# A nanobody against the molybdopterin synthase sulfur carrier subunit

Target, the bacterial molybdopterin synthase sulfur carrier subunit: MKLLYFAIVRERLKRSEEDIDFTGTVAELRKVLIEKYPELEPILQRVKFAVNEEYVEDEYMLRGEERVAIIPPVSGG

Starting nanobody, numbered sequentially: QVQLQESGGGLVQPGGSLRLSCAASGFTSEFDYLSWVRQAPGEGREWVSWIDVGTGYSYYVDSVKGRFTIARDNVKNTLYLLMDSLKSDDTAVYYCAKESYDSDGDPSTYWGQGTQVTVSS

Folding the sequences together gives this model.
């Protein structure tokens, strides 16, 4: 699975992408990311996830082959 | 500090097209978003599209997907909104905006002056 990073997340991690070995829900991926990057928890709690250019909810099941965008929200949500 | 100046608004018939421009002068970070935000009379502001400055990755709300296109000319430092298949519901003041983030990841917005788009027969 490939994670794509944007805006403040890309700035703080100093990279635009990362390969990970993961299967599970988006909620579980958020938790994994917070555990890996605890200094970013305030940001990672508020990011949205997108697969195939569509936002996905926390219940969405990731199979491990996706390109997942990690998107800090704009002011209006 | 960035300065944002919109242009290209006007009166158009339903089904018509417009191209909005936003000239940006001053500093824009590669870690910012540039956005188009609209506000119809008596309504709140709606973020309709935004682009990640550093990567060019773009987003749209569902109501404009397939009809609107956001693009940026990095050489001219100009943001565009290409609007096709316009509907009366698209009537609004359109603002160019810059989204920057604080250390907690909270966005803050710097606003342009706005340009009026009116879709009417």
């Amino acid at each position: 699975m490939k994670l794509l990073y944007f805006a403040i997340v890309r700035e703080r991690l100093k990279r635009s992408e990362e390969d990970i070995d993961f299967t599970g829900t988006v909620a579980e991926l958020r938790k994994v990311l917070i555990e890996k990057y605890p200094e970013l928890e305030p940001i990672l709690q508020r990011v949205k996830f997108a697969v195939n250019e569509e936002y996905v909810e926390d219940e969405y099941m990731l199979r491990g082959e996706e390109r997942v965008a990690i998107i800090p929200p704009v002011s209006g949500g | 500090q960035v300065q944002l100046q919109e242009s290209g608004g006007g009166l158009v018939q339903p089904g018509g097209s417009l191209r909005l421009s936003c000239a940006a002068s001053g500093f824009t970070s590669e870690f910012d978003y540039l956005s188009w935000v609209r506000q119809a009379p008596g309504e709140g502001r709606e973020w309709v599209s935004w682009i990640d400055v550093g990567t060019g990755y773009s987003y749209y709300v569902d109501s404009v997907k397939g009809r609107f296109t956001i693009a940026r000319d990095n050489v001219k430092n100009t943001l565009y909104l290409l609007m096709d298949s316009l509907k009366s519901d698209d009537t609004a003041v359109y603002y160019c905006a810059k989204e920057s983030y604080d250390s907690d990841g909270d966005p803050s917005t710097y606003w342009g002056q706005g340009t009026q788009v009116t879709v009417s027969s």

All structures and effects on binding described here are computed, not measured.

## Round 1: D106L

Binder Asp106, in CDR3, forms a salt bridge with target Arg46. What happens when leucine removes the charge?

Prediction: The modelled interface improves, and this variant becomes the reference, the design that later changes build on. Leu106 rests against Arg46, so nonpolar contact may compensate for the lost ion pair.

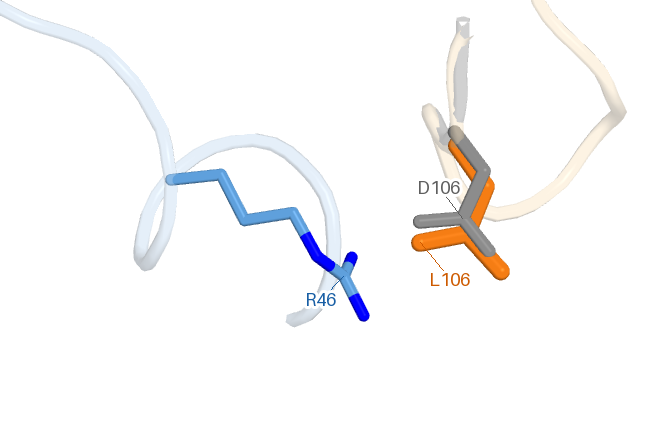
D106L beside target Arg46, with the old side chain gray, the new one orange and the target blue. The close-ups each come from a single predicted structure, whose polar contacts are dashed; only those that persist from model to model count as bonds in the text.

## Round 2: Y57M

In CDR2, binder Tyr57 lies against target Phe6. How does a flexible methionine compare?

Prediction: The change is predicted to destabilize the complex strongly, so Tyr57 stays. Met57 still reaches Phe6, which suggests that a rigid aromatic ring makes the better partner.

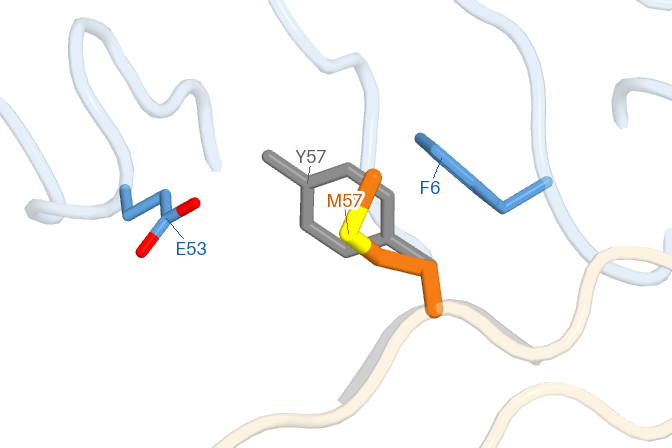
Y57M with target Phe6 and Glu53.

## Round 3: E99T+G105M+L106D

Binder Glu99 contacts target Val74 and hydrogen-bonds to Ser75. Binder Gly105 only grazes target Ile43 and Arg46, while binder Leu106 leans on that arginine. What comes of shortening the first, enlarging the second and returning the third to aspartate?

Prediction: Together they are predicted to stabilize the complex, and all three enter the reference. Thr99 hydrogen-bonds to the Val74 backbone, and Asp106 regains its salt bridge. Met105 settles among target Arg12, Leu40, Pro42 and Ile43, its backbone bonding to Arg46. Covering this largely nonpolar patch plausibly helps, though this round cannot apportion credit.

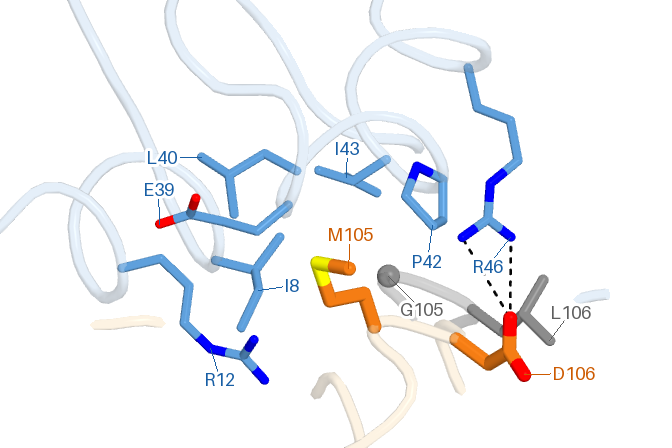
G105M+L106D with target Arg12, Leu40, Pro42, Ile43 and Arg46.

## Round 4: F31Y+D52F+D106Q

Binder Phe31 covers target Ala7, Arg10 and Glu11. Binder Asp52 touches target Phe6 and hydrogen-bonds to the Ala7 backbone, and binder Asp106 pairs with target Arg46. What if the ring gains a hydroxyl and both acids give way to neutral residues?

Prediction: The modelled interface deteriorates sharply, and the reference stands. Tyr31 keeps the same neighbours, Phe52 touches target Phe6 and Ile71 without bonding to Ala7, and Gln106 hardly reaches Arg46. The lost polar interactions may be responsible, but no change is isolated.

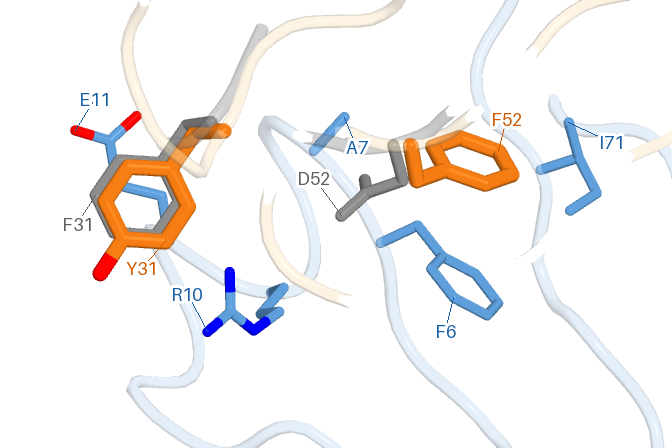
F31Y+D52F with target Phe6, Ala7, Arg10, Glu11 and Ile71.

## Round 5: F31N

Binder Phe31, in CDR1, spreads across target Ala7, Arg10 and Glu11. How does a small, polar asparagine fare there?

Prediction: It is predicted to destabilize the complex greatly and is dropped. The variant has no reliable binding pose, so its contacts cannot be read. Asparagine probably offers too little nonpolar surface to replace the ring.

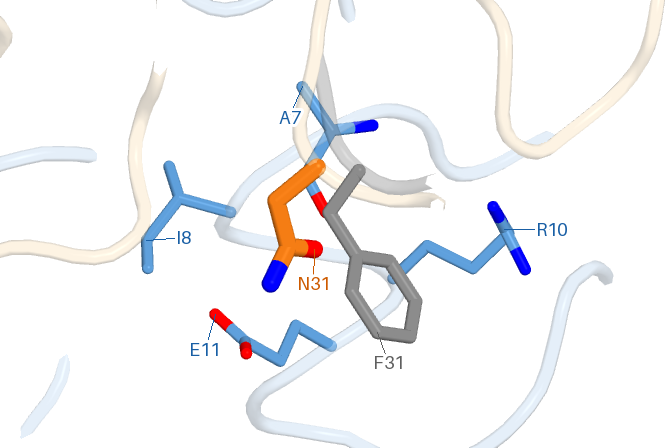
F31N laid onto the reference pose, with target Ala7, Ile8, Arg10 and Glu11.

## Round 6: Y59L

Binder Tyr59, in CDR2, meets target Tyr55. What does trading its ring for a branched aliphatic chain do?

Prediction: Leucine is predicted to stabilize the complex and joins the reference. It keeps the Tyr55 contact and also touches target Glu53, perhaps because the smaller side chain fits this loop more comfortably.

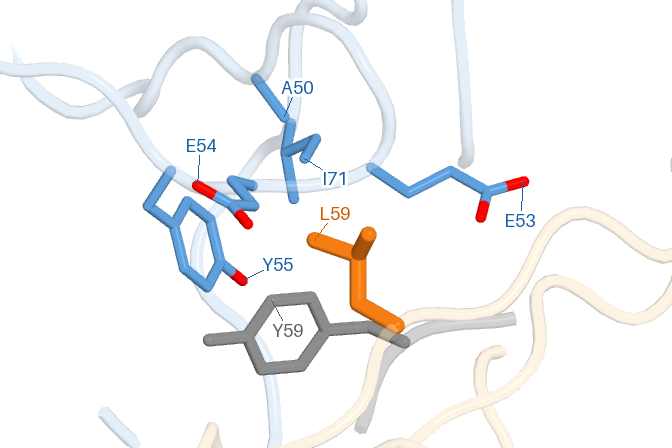
Y59L with target Glu53, Glu54, Tyr55 and Ile71.

## Round 7: F31L+T99E+M105G

Binder Phe31 sits on target Ala7, Arg10 and Glu11, and binder Thr99 now bonds to the backbone of target Ser75. Binder Met105 contacts target Ile8, Arg12, Pro42 and Ile43. What follows from leucine at 31 with the starting residues at 99 and 105?

Prediction: The modelled interface deteriorates severely, and none is kept. Leu31 finds no lasting contact, Gly105 largely vacates its patch, and binder Glu30 loses its bonds to Arg10. Glu99 touches target Val74 and bonds to Ser75. Lost packing is a plausible cause, although any of the three could contribute.

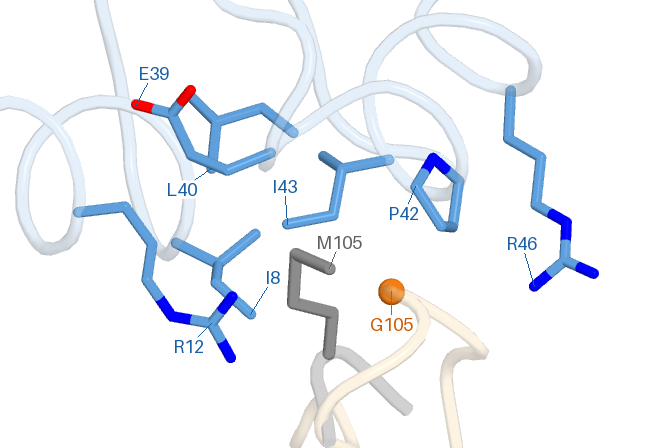
M105G with target Ile8, Arg12, Pro42, Ile43 and Arg46.

## Round 8: T99F

Binder Thr99 hydrogen-bonds to the backbone of Ser75 in the target's tail. How does this site respond to phenylalanine?

Prediction: The change is predicted to destabilize the complex, so threonine remains. Phe99 lies against target Val74 and Ser75 without that bond, and binder Met105 loses touch with target Ile8 and Arg12. The added bulk may displace CDR3.

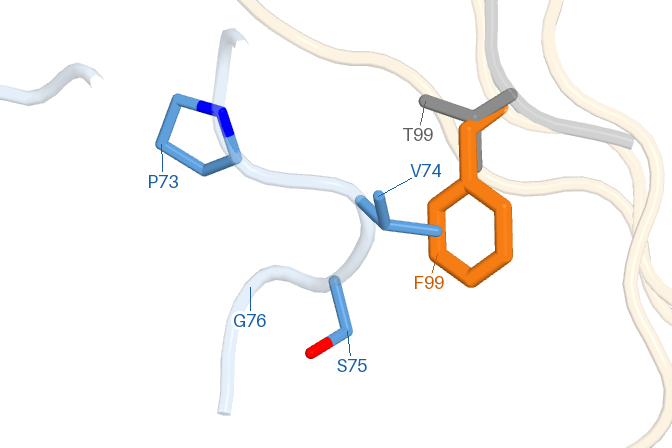
T99F with target Pro73, Val74, Ser75 and Gly76.

## Round 9: Y33E

Binder Tyr33, in CDR1, nestles against target Ala7, Pro72 and Val74 and hydrogen-bonds to the Pro72 backbone. What does glutamate do in its place?

Prediction: The modelled interface deteriorates markedly, and Tyr33 is retained. Glu33 only brushes Ala7 and Val74. It likely sacrifices ring packing while bringing a charge into nonpolar surroundings.

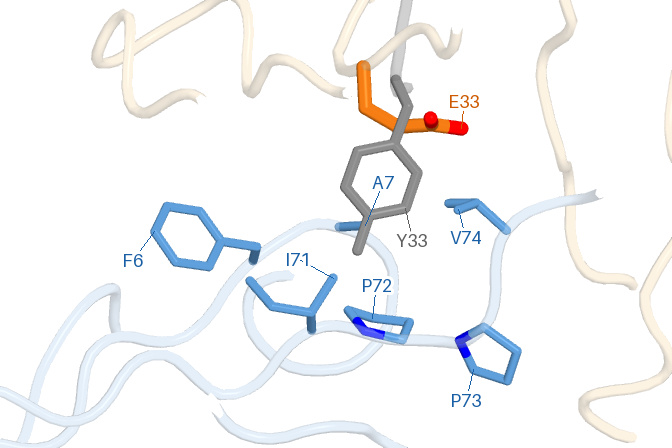
Y33E with target Ala7, Pro72 and Val74.

## Round 10: P107G

Binder Pro107 makes only glancing contact with target Arg46. Does it matter if flexible glycine replaces this rigid CDR3 residue?

Prediction: The modelled interface is essentially unchanged, and the reference keeps proline. Gly107 has no persistent target contact, so the position seems to contribute little.

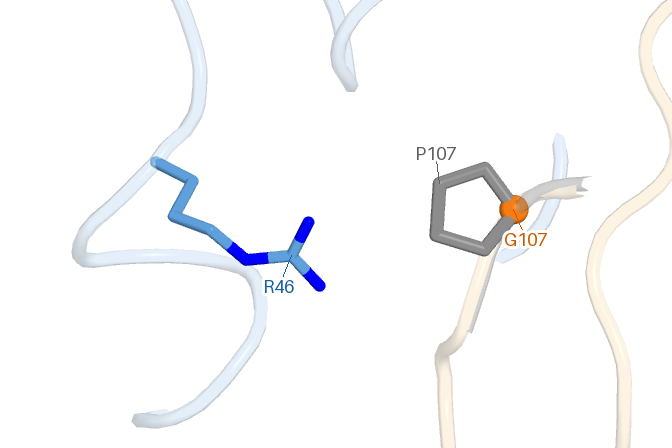
P107G near target Arg46.

## Round 11: Y33F

Binder Tyr33 both bonds to the backbone of target Pro72 and rests on Ala7, Pro72 and Val74. What happens without its hydroxyl?

Prediction: The complex is predicted to be about as stable, and tyrosine stays. Phe33 loses the hydrogen bond but keeps the packing and adds target Phe6. Set beside Y33E, this suggests that the ring matters more than the hydroxyl.

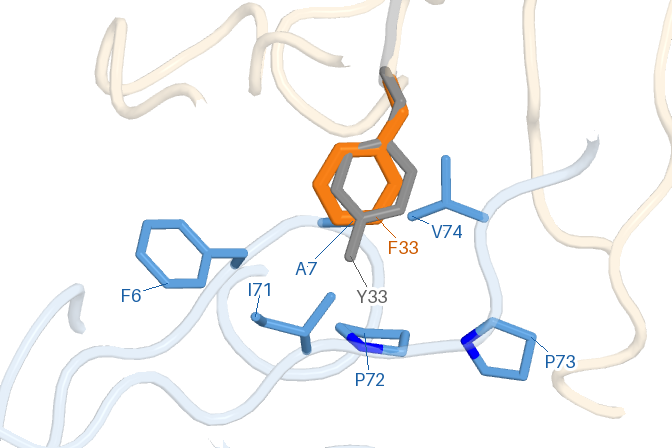
Y33F with target Phe6, Ala7, Pro72 and Val74.

## Round 12: D52I+Y57E+D102L

Binder Asp52 touches target Phe6 and bonds to the Ala7 backbone, while binder Tyr57 contacts target Phe6 and Ala69. Binder Asp102 skims target Ile8 and Arg12. What if both acids turn nonpolar and the ring becomes an acid?

Prediction: The trio is predicted to destabilize the complex heavily and is discarded. No trustworthy pose emerges, so contacts cannot explain the result. Disturbing two partners of Phe6 is a possible cause.

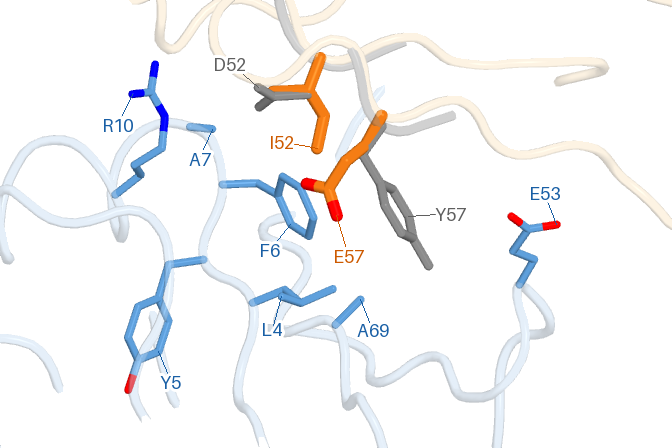
D52I+Y57E laid onto the reference pose, with target Phe6, Ala7 and Ala69.

## Round 13: T99E

Binder Thr99 bonds to the backbone of target Ser75. What does restoring the starting glutamate do on its own?

Prediction: The modelled interface deteriorates steeply, so Thr99 stays. Glu99 touches target Val74 and bonds to both backbone and side chain of Ser75. However, binder Met105 loses target Ile8 and Arg12, and binder Thr109 loses its bond to target Gly76. As with phenylalanine, a larger residue may gain local contacts at the expense of the surrounding loop, and burying a charge could add to the cost.

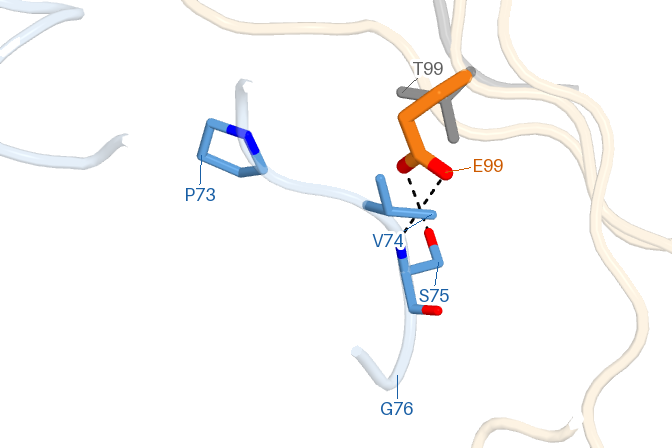
T99E with target Val74, Ser75 and Gly76.

## Round 14: T55V

Binder Thr55, in CDR2, touches target Phe6 and Arg10. How does valine, similar in shape but nonpolar, compare?

Prediction: The modelled interface holds steady, as does the reference. Val55 touches the same residues, suggesting that the hydroxyl is dispensable.

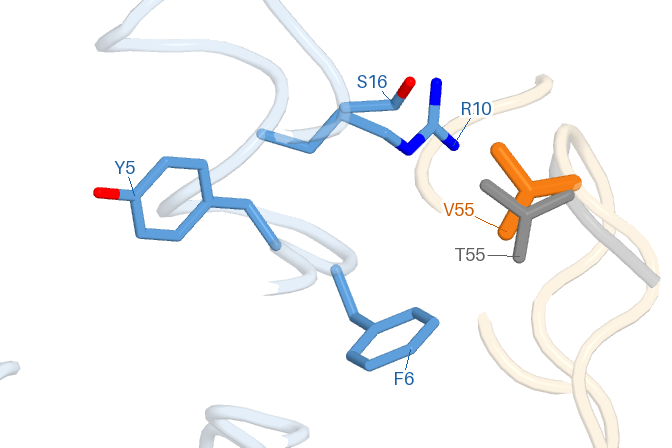
T55V with target Phe6 and Arg10.

## Round 15: T109R

Binder Thr109 contacts target Ser75 and hydrogen-bonds to the Gly76 backbone. What does a long, positive arginine bring?

Prediction: Little difference in stability is expected, and threonine is kept. Arg109 still meets Ser75 but drops the Gly76 bond, which may therefore be worth little by itself.

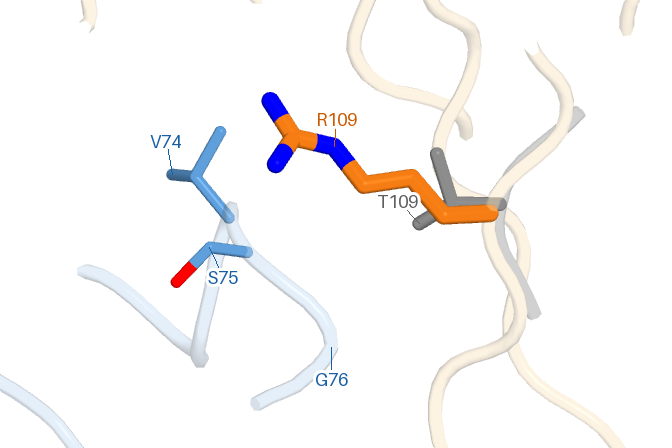
T109R with target Val74, Ser75 and Gly76.

## Round 16: T55D

Binder Thr55 adjoins target Phe6 and the positive Arg10. What happens with a negative aspartate here?

Prediction: Aspartate is predicted to destabilize the complex strongly and is not adopted. Asp55 retains only Phe6. Target Arg10 gains a salt bridge to binder Asp52 but loses the one to binder Glu30. Since valine is tolerated, the likely problem is another charge beside Phe6 and these acids.

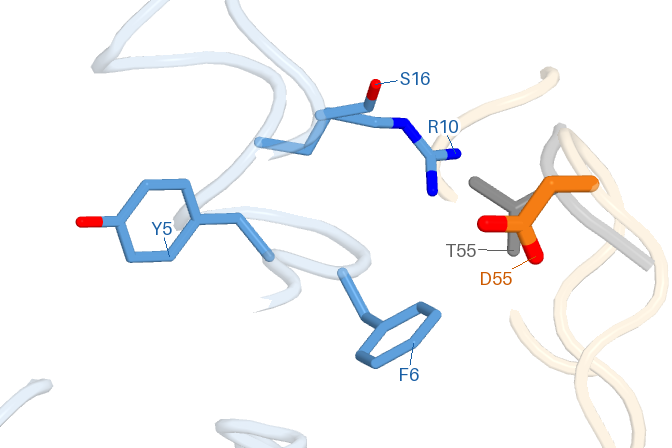
T55D with target Phe6 and Arg10.

## The final design

The best design carries Y59L+E99T+G105M, and its confidently modelled interface improves greatly on the start.

Final sequence: QVQLQESGGGLVQPGGSLRLSCAASGFTSEFDYLSWVRQAPGEGREWVSWIDVGTGYSLYVDSVKGRFTIARDNVKNTLYLLMDSLKSDDTAVYYCAKTSYDSDMDPSTYWGQGTQVTVSS

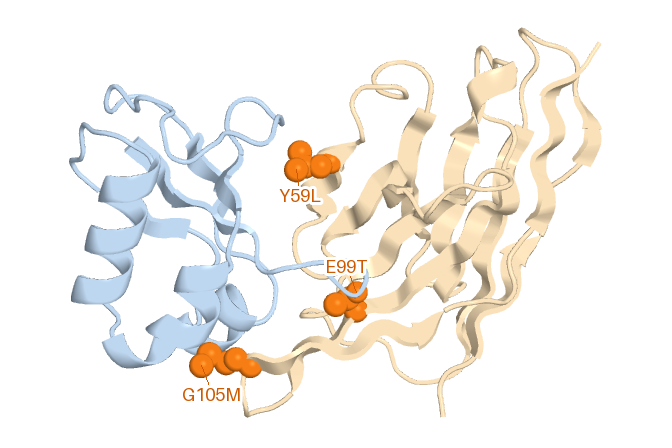
The final complex, with the target pale blue, the binder pale orange and the side chains of Y59L+E99T+G105M as orange spheres.

## What this target wants from a binder

The predictions favor aromatic rings at binder positions 31, 33 and 57. Phe31 covers target Ala7, Arg10 and Glu11, tyrosine or phenylalanine at 33 meets target Pro72 and Val74, and Tyr57 lies on target Phe6. Also near Phe6, they favor a small, uncharged residue at binder position 55. Binder Asp52 looks worth keeping for its bond to the target backbone, although it is only ever changed alongside other residues.

Elsewhere, the models prefer binder Leu59 beside target Tyr55 and a compact Thr99 against the target's tail. Binder Met105 appears to suit the helical patch around target Ile43, though its effect is never isolated. Binder positions 107 and 109 tolerate the replacements tried.

The predictions argue against removing the three rings, placing an acid at 33 or 55, or enlarging residue 99. They also favor judging each new contact by what it costs the rest of the interface.